Q: What surface of the target, a bacterial thioredoxin family protein, does this nanobody cover?

Target: MRDEPPGFRGRVTGLGEGAPGGESVVTKERFEQGLTLQQYVDKMTFNRERFVEALEEATIEPEDARVLERLAGTRRVLVISEDWCGTCLAHVPYVAKLIDGKPNIEMRLFPRDANPDLMDQYLKQGRYRSIPVFAFFDEHMNELARFLECRPS

Starting nanobody: EVQLLESGGGEVQPGGSLRLSCAASGFTFSDSSMSWYRQAPGKQREWVSTIYYFGSTIYAESVKGRFTISRDNAKNTLYLQMSSLRAEDTAVYYCAKDNYYDYDYPEGALSWGQGTLVTVKP

A: Its framework and CDR2 cover a helix bearing target Arg50 and Glu53, while CDR3 reaches target Trp84 and Arg112. Numbering is sequential along each chain, not an antibody scheme. All structures and binding effects here are a prediction model's presumably reasonable guesses, not measurements. Each variant is compared with its parent, the best design so far.

Q: What about threonine in place of binder Ser32, with glycine in place of Asp98?

A: Ser32 grazes target Arg151; Asp98 forms a salt bridge with target Arg50 and rests against Gly86. The variant is predicted to bind far more weakly, with no reliable placement. Losing the bridge may be responsible, though neither mutation is isolated.

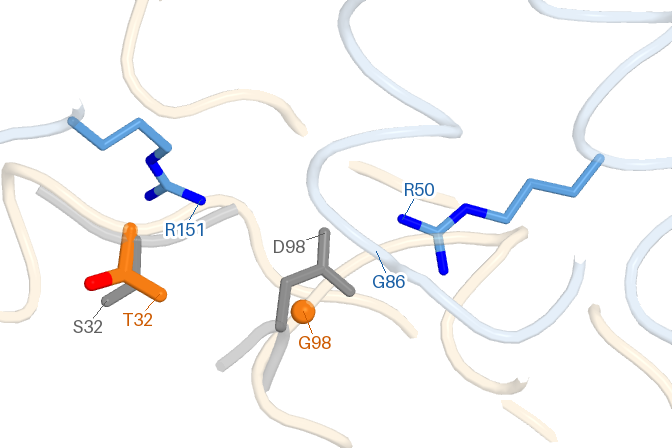
Thr32 and Gly98 overlaid on the parent's pose near target Arg50, Gly86 and Arg151, with old side chains gray, new ones orange and target residues blue. Throughout, dashed lines are the polar contacts of just the one model drawn; some don't hold up in repeat predictions, and the text doesn't count them.

Q: And aspartate in place of Ser33?

A: Ser33 has no consistent target contact, yet predicted binding is far weaker. The pose becomes uncertain; perhaps this spot cannot accommodate a larger side chain.

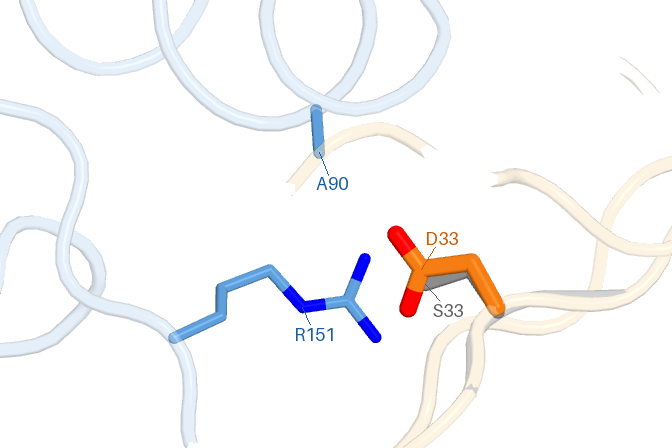
Asp33 overlaid on the parent's pose near target Ala90 and Arg151.

Q: Phenylalanine in place of Ser33, plus tyrosine in place of Ala109?

A: Ser33 lacks a steady partner, while Ala109 lies against target Trp84. This pair is predicted to bind much more weakly, without a dependable pose. Either ring might crowd the interface.

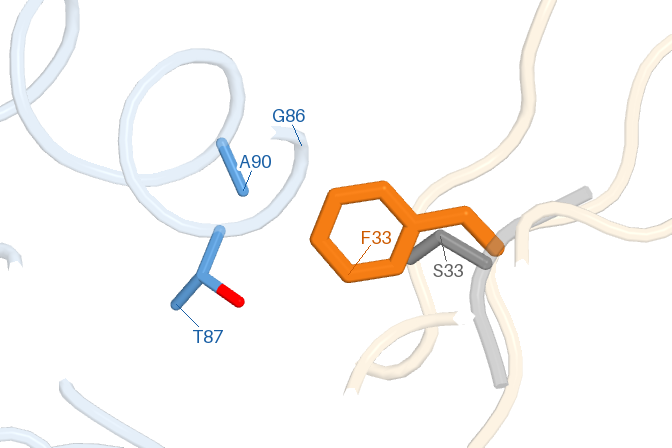
Phe33 near target Gly86, Thr87 and Ala90.

Q: What does glutamate in place of Tyr105 do?

A: Tyr105 makes no lasting target contact. The variant is predicted to bind more tightly and becomes the parent. Glu105 brushes target Arg112, and the pose shifts, costing binder Tyr100 its hydrogen bond to target Ser130 and binder Tyr101 its contact with target Trp84. Charge attraction may help, but the contacts explain little.

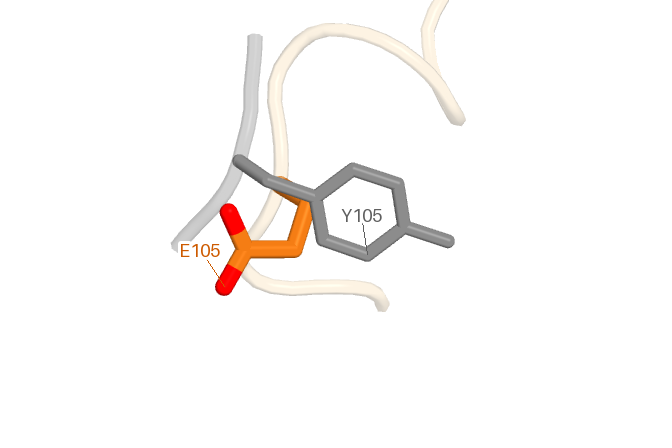
Glutamate in place of Tyr105, with no target residue near enough to draw.

Q: Leucine in place of Asp104?

A: Asp104 now only skims target Arg112 and Arg129. Far weaker binding is predicted, with no convincing pose. A greasy side chain probably suits these charged surroundings poorly.

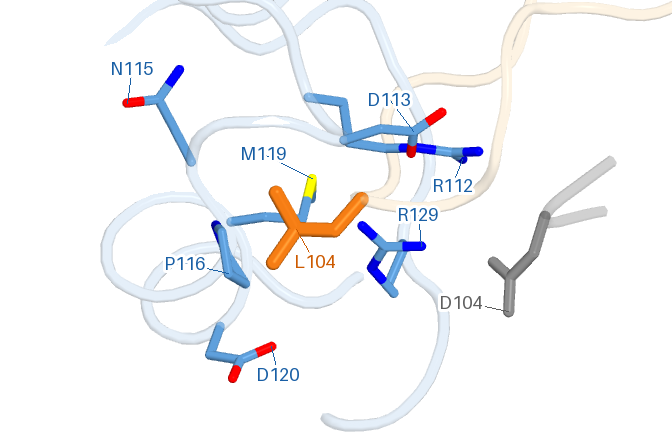
Leu104 overlaid on the parent's pose near target Arg112 and Arg129.

Q: How about tyrosine in place of Asp102 and aspartate in place of Pro106?

A: Asp102 lightly meets target Ser130, and Pro106 sits against target Trp84. The nanobody is predicted to bind far more weakly and cannot be placed reliably. Charge beside tryptophan may be unfavorable, but either mutation could be responsible.

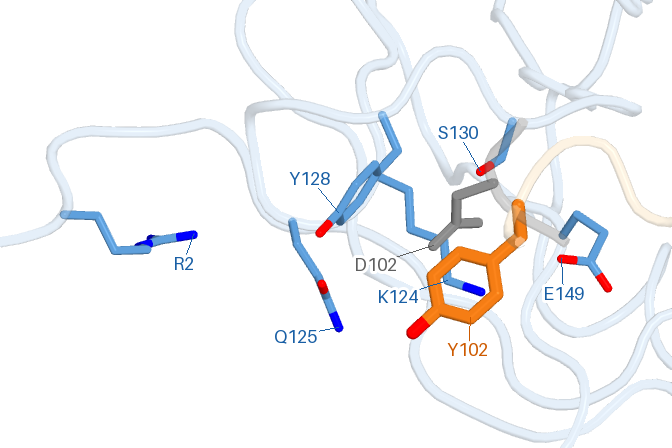
Tyr102 near target Lys124, Tyr128 and Ser130.

Q: And phenylalanine in place of Pro106?

A: Without that proline against target Trp84, the variant is predicted to bind more weakly. Phe106 still meets Trp84, but the pose moves and binder Tyr37 leaves target Phe46. Proline's rigidity may help shape the loop.

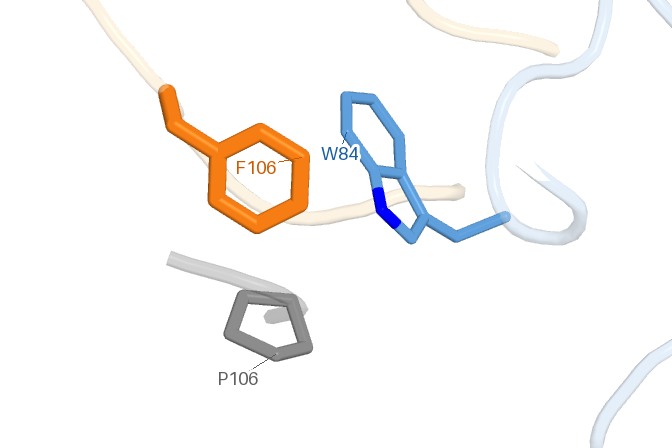
Phe106 beside target Trp84, with the parent overlaid on the new pose.

Q: Tyrosine in place of Pro106?

A: The same proline on target Trp84 is replaced, and predicted binding again weakens. Tyr106 keeps that contact, suggesting that proline's compact shape matters beyond simply touching Trp84.

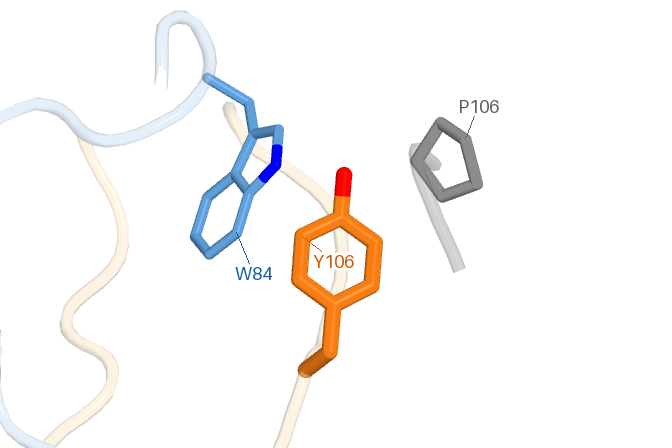
Tyr106 beside target Trp84, with the parent overlaid on the new pose.

Q: What happens with serine in place of Asp104?

A: Asp104 lies at the fringe of target Arg112 and Arg129. The variant is predicted to bind about as tightly, so the parent stays. In a shifted pose, Ser104 grazes target Trp84 and Arg112, and binder Ser35 loses its hydrogen bond to target Arg50. Given leucine's result, being small and polar may matter more here than charge.

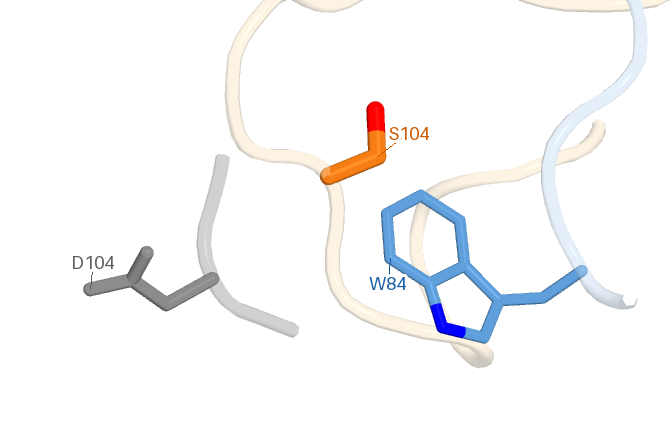
Ser104 near target Trp84, with the parent overlaid on the new pose.

Q: Phenylalanine in place of Tyr52, together with glutamate in place of Asp102?

A: Tyr52 just reaches target Ala54, and Asp102 target Ser130. Predicted to bind far more tightly, this variant becomes the parent. Phe52 nestles against target Ala54, Leu89 and Ala90, while Glu102 has no steady partner. As the pose shifts, binder Tyr53 gains a hydrogen bond to target His91, and binder Phe54 and Ile58 settle against target Ala90 and Arg50, respectively. Binder Tyr37 lets go of target Phe46 and Asn47. Shedding the hydroxyl plausibly suits this nonpolar patch, although Glu102 may contribute.

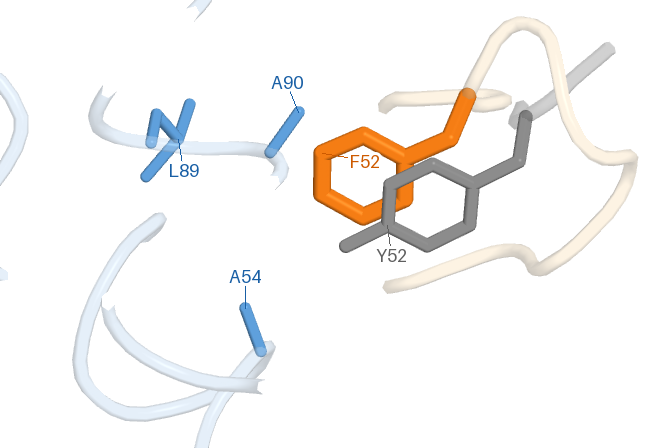
Phe52 beside target Ala54, Leu89 and Ala90.

Q: What about tyrosine in place of both Asp31 and Phe52?

A: Asp31 brushes target Arg2 and Arg151; Phe52 covers the nonpolar patch. Predicted binding is much weaker, and the pose is unresolved. The restored hydroxyl may hurt, but so may bulk at position 31.

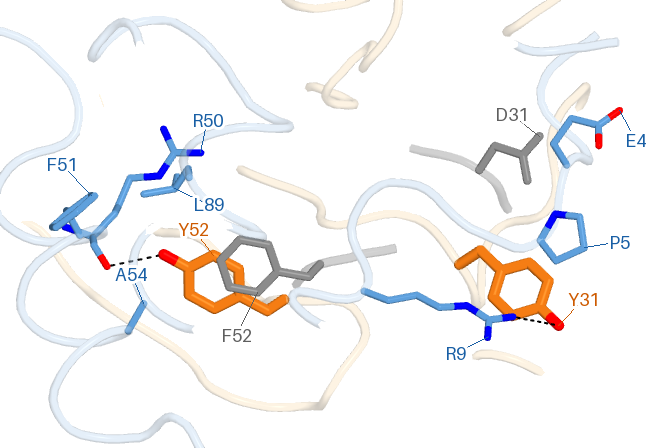
Tyr31 and Tyr52 with target residues including Arg9, Ala54 and Leu89.

Q: Serine in place of Phe54, with glutamine in place of Ile58?

A: Phe54 contacts target Ala90, and Ile58 lies along target Arg50, Glu53, Ala54 and Glu57. The pair is predicted to bind far more weakly, with no trustworthy placement. Lost hydrophobic packing at either position could explain it.

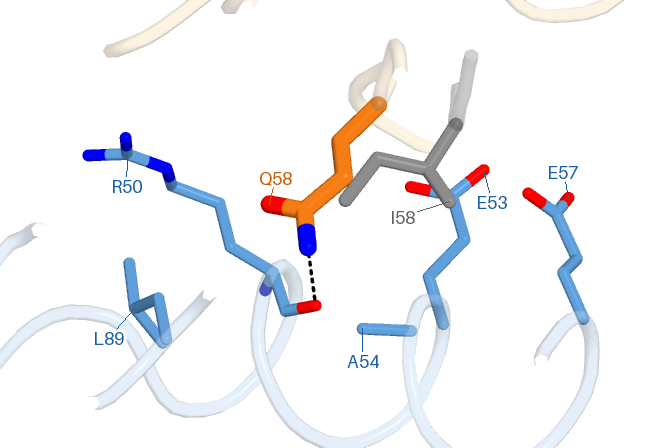
Gln58 near target Arg50, Glu53, Ala54 and Glu57.

Q: And asparagine in place of Ser35?

A: Ser35 hydrogen-bonds to target Arg50. Predicted binding hardly changes, and the parent stays. Asn35 keeps the bond, though binder Tyr37 loses its own to Arg50 and binder Phe52 leaves target Leu89.

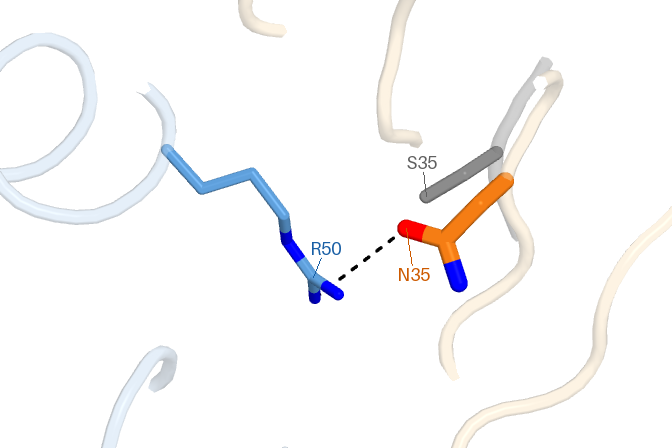
Asn35 beside target Arg50.

Q: Phenylalanine in place of Tyr100?

A: Tyr100 rests on target Thr87. The variant is predicted to bind about equally well and is not kept. Phe100 instead meets target Arg151, Pro152 and Ser153, perhaps an even trade.

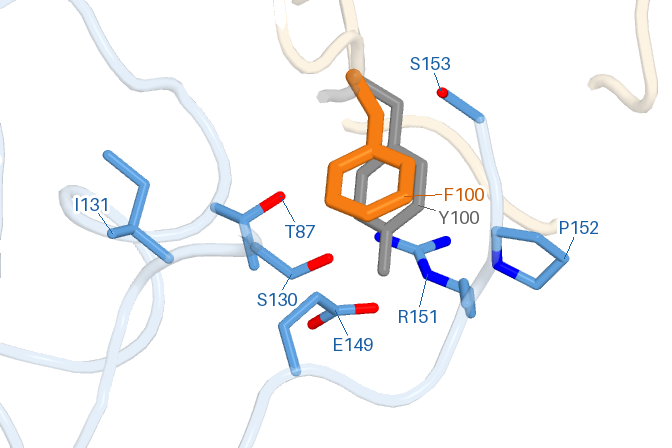
Phe100 near target Thr87, Arg151, Pro152 and Ser153.

Q: Glycine in place of Ser35, plus valine in place of Tyr100?

A: The old residues contact target Arg50 and Thr87, respectively. Predicted binding is about the same, so the parent remains. Gly35 has no stable contact and Val100 only skims target Thr87 and Arg151, suggesting that neither original side chain is essential.

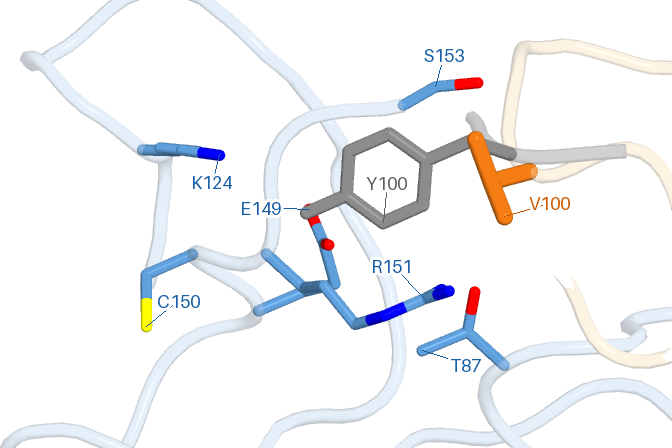
Val100 near target Thr87 and Arg151.

Q: Which design is best overall?

A: The one carrying Phe52, Glu102 and Glu105. It is predicted to bind far more tightly than the start, with a confidently modelled interface.

Its sequence: EVQLLESGGGEVQPGGSLRLSCAASGFTFSDSSMSWYRQAPGKQREWVSTIFYFGSTIYAESVKGRFTISRDNAKNTLYLQMSSLRAEDTAVYYCAKDNYYEYDEPEGALSWGQGTLVTVKP

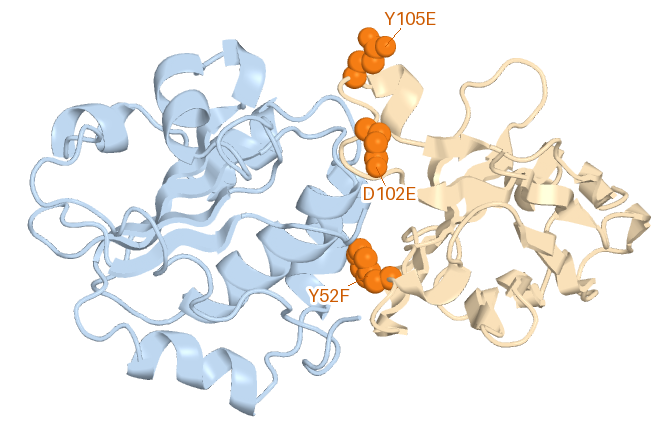
The final complex, with the target pale blue, the binder pale orange and the mutated side chains as orange spheres.

Q: What does this target want from a binder?

A: The predictions favor hydrophobic CDR2 side chains, Phe52, Phe54 and Ile58, over target Ala54, Leu89 and Ala90, with binder Tyr53 hydrogen-bonding to target His91. Target Arg50 takes an acidic partner, Asp98, supported by binder Tyr37 and Thr50, while binder Trp47 and Lys64 engage the same helix. In CDR3, the predictions favor compact Pro106 and Ala109 against target Trp84, a small polar residue at 104 and glutamate at 105. Binder positions 35 and 100 appear tolerant.

They disfavor aspartate at binder position 33, leucine at 104 and aromatic rings at 106. Removing Asp98, enlarging Ala109 or making positions 54 and 58 polar also looks risky, though that evidence comes only from paired mutations.